# Fitting a nanobody to a SnoaL-like protein

A phenylalanine sits on a helix of this target, a SnoaL-like domain-containing protein from Actinomycetes, with two glutamates immediately after it. A nanobody approaching here meets an oily ring and negative charge side by side.

Target sequence: MSEFATPRAVFQRLIDGVTARRPDGLPQLYAEDAVVVHPFAHPASRLEGREALRAHFARLETLPVEMKARNVVVHQTADPEVIVAEFEYAGRNTETGRDFVVPNVFVMRVRGGRIVESRDYAHHQAFEEAMA

Starting nanobody: QLQLVETGGGLVKPGGSLRLSCVVSGFSVSFFNMAWVRQAPGKELEWVSTIKQFRGETYYEDSVRGRFTISTDNAKNTLYLQMSSLKPEDTAVYYCARVRKSKKSDEPIFNPWGQGTQVTVSS

In silico complex, binder last:
Amino acid sequence: MSEFATPRAVFQRLIDGVTARRPDGLPQLYAEDAVVVHPFAHPASRLEGREALRAHFARLETLPVEMKARNVVVHQTADPEVIVAEFEYAGRNTETGRDFVVPNVFVMRVRGGRIVESRDYAHHQAFEEAMA
Amino acid sequence: QLQLVETGGGLVKPGGSLRLSCVVSGFSVSFFNMAWVRQAPGKELEWVSTIKQFRGETYYEDSVRGRFTISTDNAKNTLYLQMSSLKPEDTAVYYCARVRKSKKSDEPIFNPWGQGTQVTVSS
């Protein structure tokens, strides 16, 4: 993993890994003490550390979905460590055949080629409906 | 392969308590609504309780409200039903199930569900 990877490149690897359903390398995109929060979750959730993220990605691997990221727009902020990524997961629930679209906005800080903090504003109601 | 395995049933006197467990494999309980249903001998299936994970809400059939508590342990991928103040009319086979929406209505359906565990409340 390159310590010089840009925030955009790290974000791209994240969504590629999630949609390819290959979680093995995803925890390594994060700093060991990284913090990820989901402010729109109910209840709000907080993942502290790489091992919490490893468990999180393992759980996501079990979802019955085929999906792609689309409509990806990455905004570089004035802080070179910080990006705002707008995107959506679009796909199909493989158990029900139902199509879905789940919009997301991530605000993330990348330092030394790794995510050190992220606020993941996922549309949790759309996700709930996709899993129903 | 989706599998739900209920345990914790048994014979208990009226007024007693039991905790039912449902160990799930093949999917994470944290991403789905989960329920307990029961069937008494010679009767139709009866919904008992539902936990809605994304809403943080629990719901109970009227006859069990205040006596039963549904919960999950997401680290163990397990659903629980804590039953107290048990009555003879609680005698049934108890099943855990994942709650789904019908494609054609908002009516819930239960798929998959387990093999069940027998609860008998008798003097």

All structures and binding outcomes here were computed, and none was measured. Residues are numbered sequentially along each chain, without an antibody numbering scheme.

At the start, the nanobody's three binding loops divided up the site. In CDR1, F31 and F32 lay against a largely hydrophobic patch that included the target's phenylalanine, F127. In CDR2, F54 also touched that ring. In CDR3, R98 and R100 formed salt bridges with target E95, and K101 with target E129. Each candidate was made from the parent sequence, the best design up to that point.

## Charged CDR3 residues and the neighboring loops

The first candidate combined F31N in CDR1 with R98F in CDR3, and the prediction was a setback. Binder F31 had nestled against target R59, L60, L63 and F127, while binder R98 had paired with target E95. The variant could not be placed reliably on the target. Losing either the ring or the charge could have been responsible.

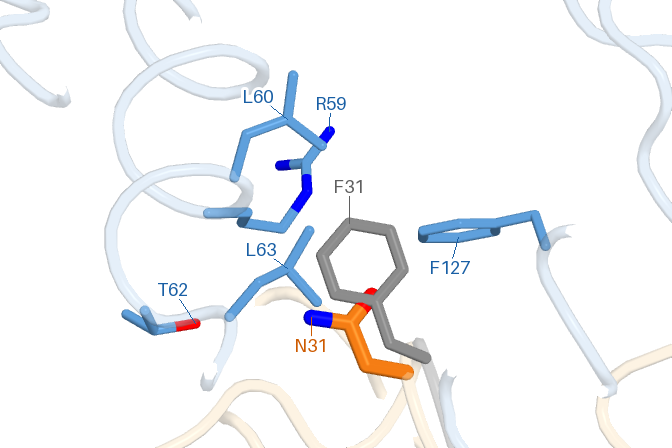
F31N overlaid on the parent's pose near target R59, L60, L63 and F127, with the old side chain in gray, the new one in orange and target residues in blue. Dashes in these pictures mark polar contacts in a single prediction; the text goes by what most predictions agree on, which may be fewer bonds.

R100L with K101R, both in CDR3, yielded a binder predicted to grip less firmly than the parent sequence. Leucine gave up the charge that had paired with target E95, while arginine kept a positive charge where lysine had met target E129 and A132. No dependable pose emerged to show which change mattered.

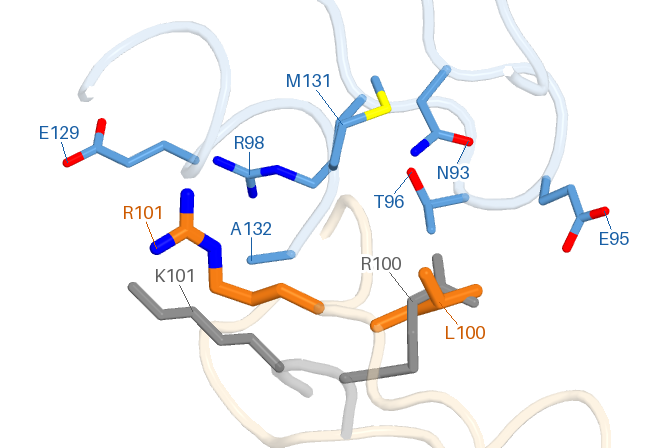
R100L and K101R with target E95, T96, R98, E129 and A132.

In the variant carrying R55L in CDR2 and K101Y in CDR3, the modelled bond with the target was weaker. Binder R55 had only grazed target H42 and E128, whereas K101 had a salt bridge to target E129. Removing positive charge near these glutamates may have hurt, though the new contacts were uncertain.

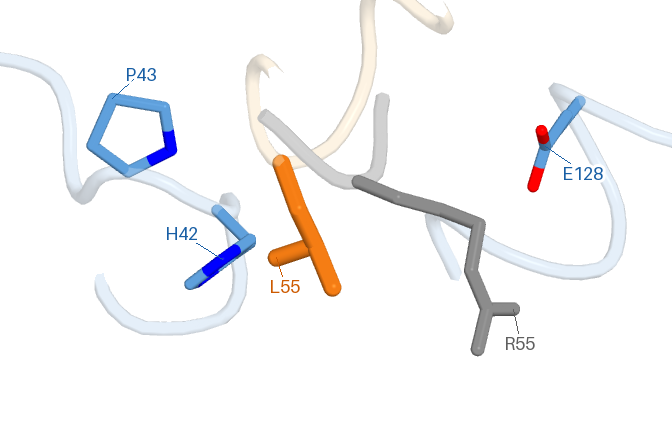
R55L overlaid on the parent's pose beside target H42, P43 and E128.

With R55G and R98H present, the binder's hold was expected to loosen. Glycine removed the CDR2 side chain near target E128, and histidine, shorter than arginine and mostly uncharged, was probably a poorer partner for target E95. The binding geometry was unresolved, and neither edit could be blamed alone.

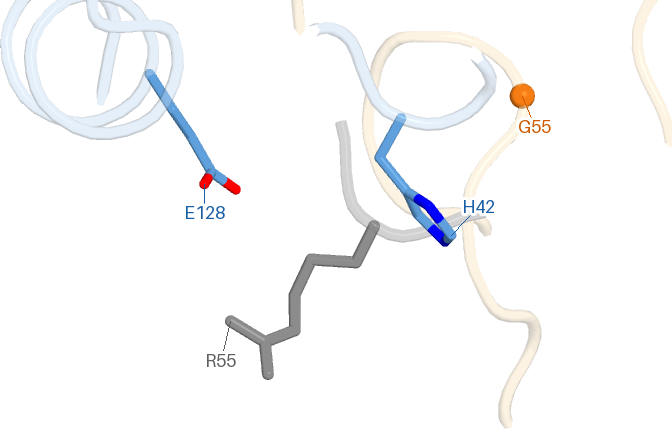
R55G overlaid on the parent's pose beside target H42 and E128.

K101R on its own came out as a neutral change in the prediction, so the parent sequence stayed. Arginine kept the contact with target A132, but lost the salt bridge to target E129 and sat near the target's own positively charged R98. This tolerance suggested that the earlier setback with R100L had come from the leucine or from the combination.

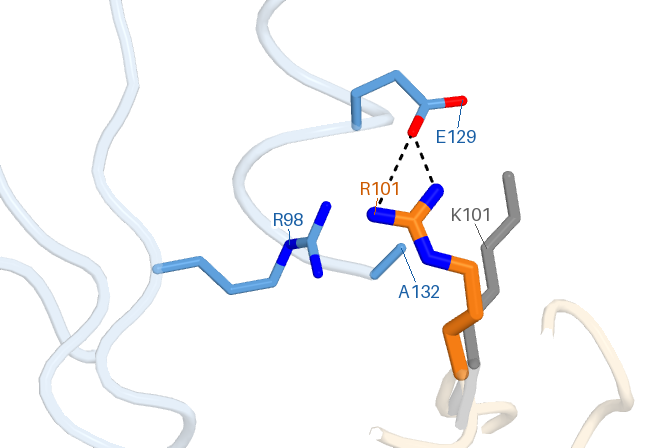
K101R with target R98, E129 and A132.

S28G in CDR1 and R100Y in CDR3 gave a binder with a less firm predicted grip. Binder S28 had merely brushed target R59 and T62, and R100 had paired with target E95. With no trustworthy pose to inspect, a floppier CDR1, a lost charge and an awkwardly fitting ring all remained possible causes.

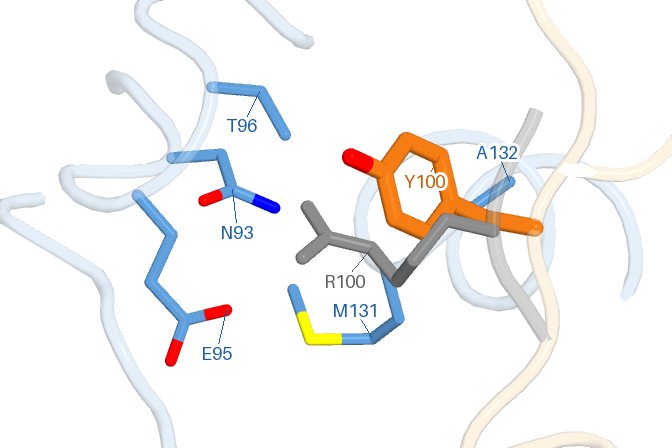
R100Y overlaid on the parent's pose among target N93, E95, T96, M131 and A132.

## Around the rim of the hydrophobic patch

In the candidate with F54L in CDR2 and R100L in CDR3, the computed bond was stronger than in the parent sequence. L54 rested against target F127 and E128, as the phenylalanine had. L100 traded the salt bridge with target E95 for contact with T96 and A132, whose methyl groups suit a leucine. Elsewhere, binder F32 reached target L63 and binder R55 reached target Q125.

R100L had fared worse alongside K101R, so its setting seemed to matter. Perhaps the smaller residue at position 54 let the loops settle differently, but neither edit was tested alone. Both were carried forward.

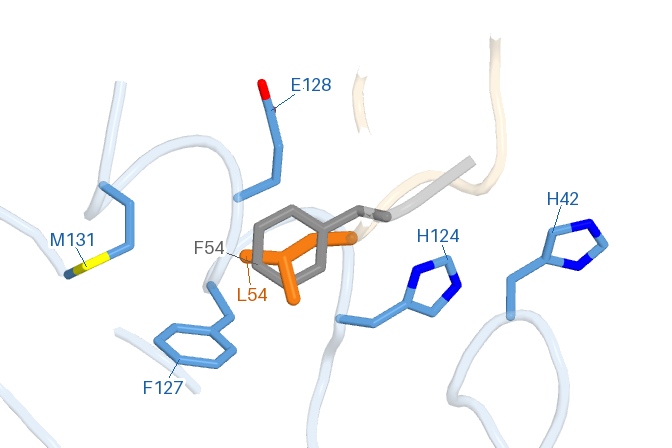
F54L with target H42, H124, F127, E128 and M131.

Once S28A and K101R were added, the hold was predicted to tighten. In CDR1, A28 settled against target R59, which serine had only skimmed. In CDR3, K101 had been leaning on target R98 and A132. Arginine kept the A132 contact, hydrogen-bonded to the backbone of target E129 and used its own backbone to bond with target R98, despite their like charges. Binder K103 also gained a hydrogen bond to the backbone of target G97. K101R had been neutral in a different parent, so the credit could not be divided. Both edits were kept.

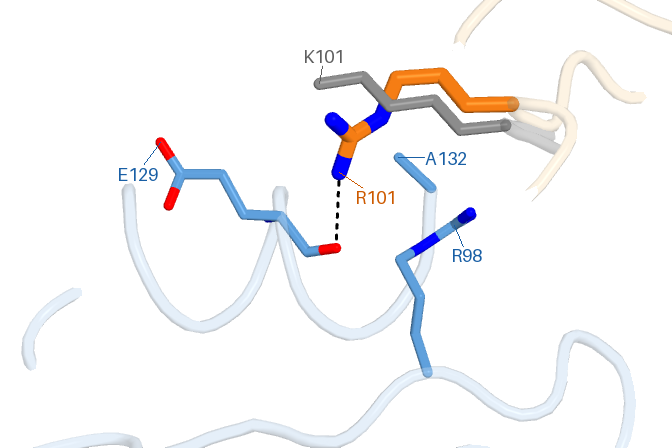
K101R beside target R98, E129 and A132.

R55S, in CDR2, was a large predicted setback. In this parent, R55 lay along target Q125 and E128 and formed a salt bridge with E128. Serine offers neither that reach nor that charge, which probably explains why the variant found no convincing position on the target.

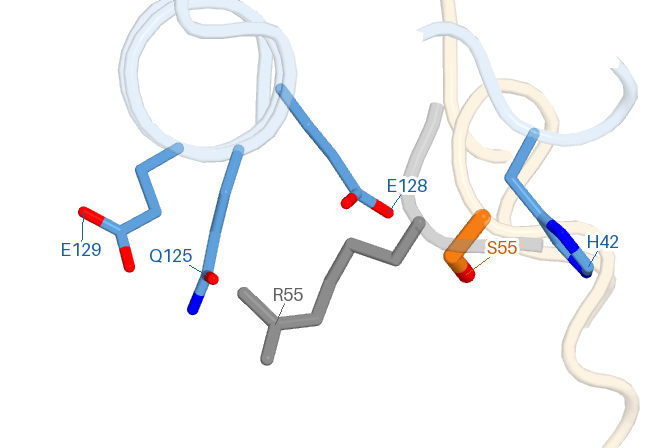
R55S with target H42, Q125, E128 and E129.

S30E, in CDR1, yielded a binder modelled to grip more firmly. Serine had made no consistent contact, while glutamate formed a salt bridge with target R59. Binder A28 and F31 already touched that arginine, and the new acid apparently added a partner for its charge. S30E joined the parent sequence.

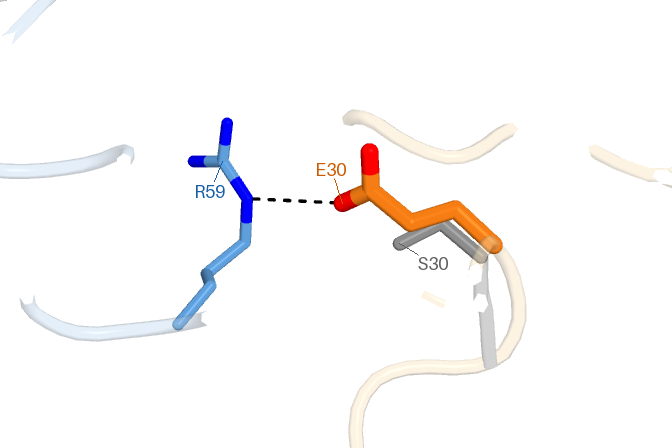
S30E with target R59.

In the L100F variant, predicted binding was about as strong as in the parent sequence. The CDR3 leucine had touched target T96 and A132, and the larger ring extended to E95 and M131 as well. The wider footprint brought no clear benefit, for reasons the contacts did not reveal. Leucine stayed.

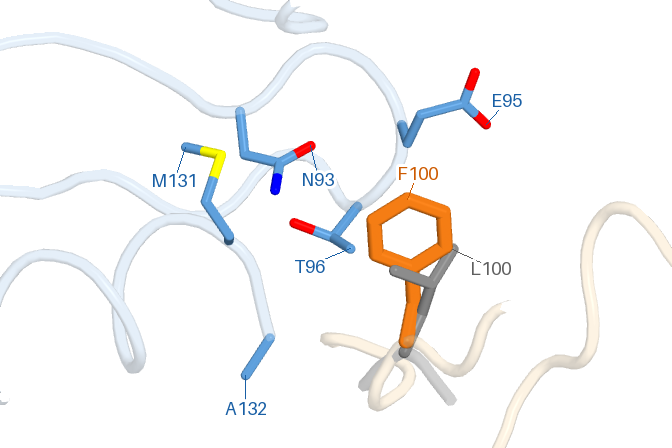
L100F among target E95, T96, M131 and A132.

## The helix from Q125 to M131

With R55E in place, the binder's hold was expected to loosen sharply. In the current parent, R55 lay against target Q125 and formed salt bridges with E128 and E129. The variant's pose was uncertain, but putting an acid beside those glutamates would plausibly turn attraction into repulsion.

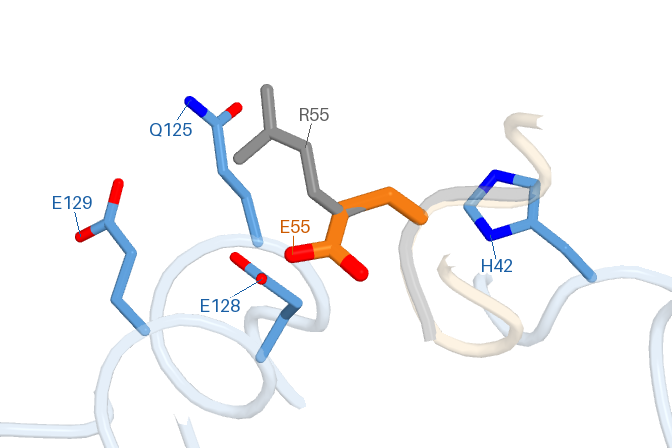
R55E overlaid on the parent's pose near target H42, Q125, E128 and E129.

F32V in CDR1 together with R101I in CDR3 amounted to a computed setback. F32 had spanned target L63, P64 and M131, whereas valine scarcely reached M131. I101 kept the contact with target A132 and made a backbone hydrogen bond to target R98, while binder L100 lost touch with target T96. The shrunken side chain at position 32 looked the likelier cause, though this pair could not establish it.

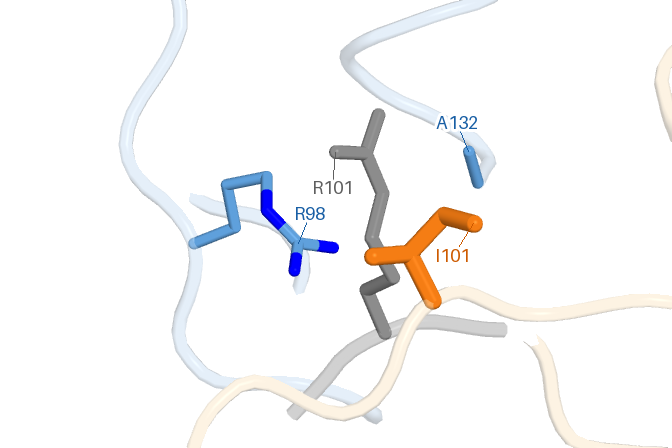
R101I with target R98 and A132.

F32I alone produced a binder predicted to grip less firmly. Like valine, isoleucine made only glancing contact with target M131. CDR1 picked up contacts elsewhere, F27 with target P64 and E95, and the A28 backbone with target T62. In CDR3, however, L100 lost target T96 and K103 lost target G97. Being hydrophobic was apparently not enough at position 32, where the broad ring covered surface that these branched side chains missed.

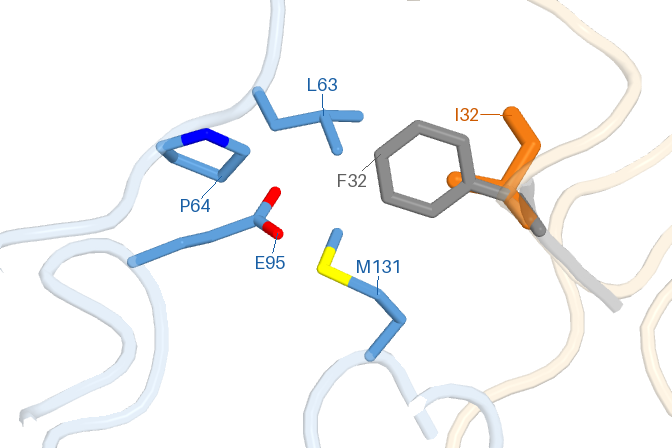
F32I with target L63, P64, E95 and M131.

In the candidate carrying L54K in CDR2 and R98Y in CDR3, the modelled bond was far weaker than in the parent sequence. L54 had sat against target F127 and E128, and binder R98 had paired with target E95. No reliable arrangement was found for the variant. A charge beside the target's ring, the loss of the salt bridge, or both may have been costly.

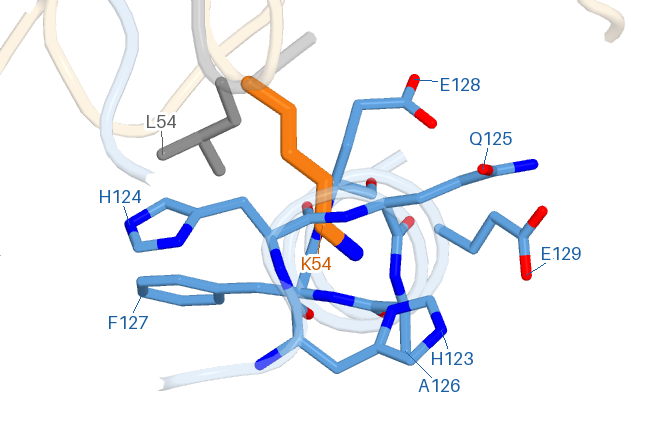
L54K overlaid on the parent's pose along target H124, Q125, F127, E128 and E129.

Given R55N, the hold was predicted to loosen greatly. Asparagine still touched target E128 and hydrogen-bonded to it, and its backbone bonded to target H42, but the salt bridges with E128 and E129 were gone. Binder N33 also lost its hydrogen bond and packing with target E128, while L54 gained contacts with target H124 and M131. Neutral hydrogen bonds seemed a poor substitute for arginine's charge and length.

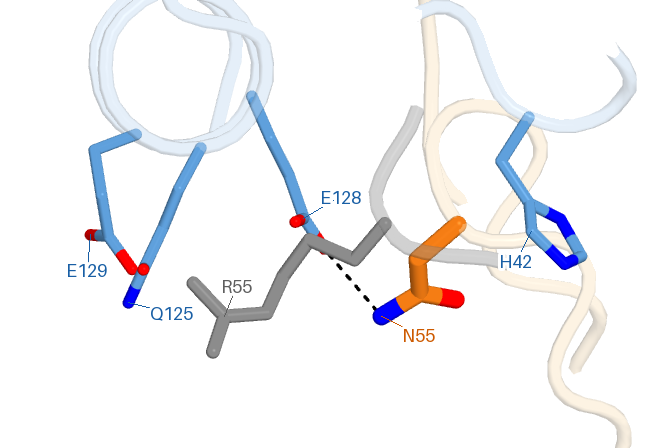
R55N with target H42, Q125, E128 and E129.

## The whole interface

The best design carried S28A, S30E, F54L, R100L and K101R. It was predicted to bind far better than the starting nanobody, with a confidently modelled interface.

Final sequence: QLQLVETGGGLVKPGGSLRLSCVVSGFAVEFFNMAWVRQAPGKELEWVSTIKQLRGETYYEDSVRGRFTISTDNAKNTLYLQMSSLKPEDTAVYYCARVLRSKKSDEPIFNPWGQGTQVTVSS

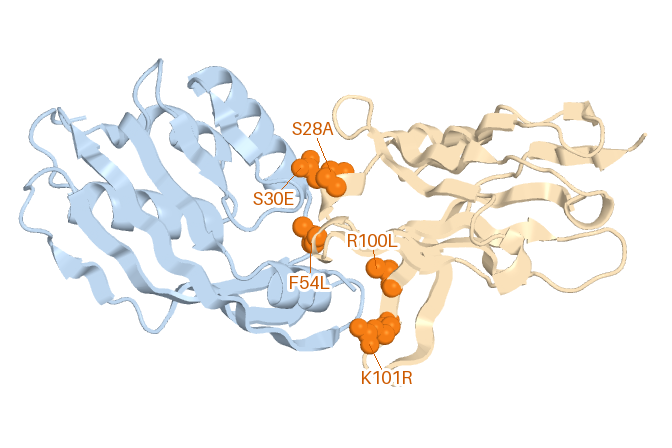
The whole final complex, with the target in pale blue, the binder in pale orange and the side chains that differ from the start as orange spheres.

For this target, the predictions favored a hydrophobic center with matched charges around it. Binder F31 and F32 covered the patch formed by target L60, L63, P64, F127 and M131. The case for a ring was clearest at position 32, since F31 was changed only in a pair. Leucines at 54 and 100 helped together, and position 100 also accepted phenylalanine. A28 and R101 likewise helped as a pair.

Among the charges, the best-supported choices were arginine at binder position 55, facing target E128 and E129, and glutamate at 30, facing target R59. Binder R98 also looked worth keeping opposite target E95, although every replacement came with another edit. Binder N33 bonded to target E128 and binder D106 paired with target R98, but neither position was varied.

The predictions argued most strongly against a short neutral or acidic residue at position 55, and also against swapping the ring at 32 for a smaller branched side chain. Contacts gained elsewhere did not make up for either loss.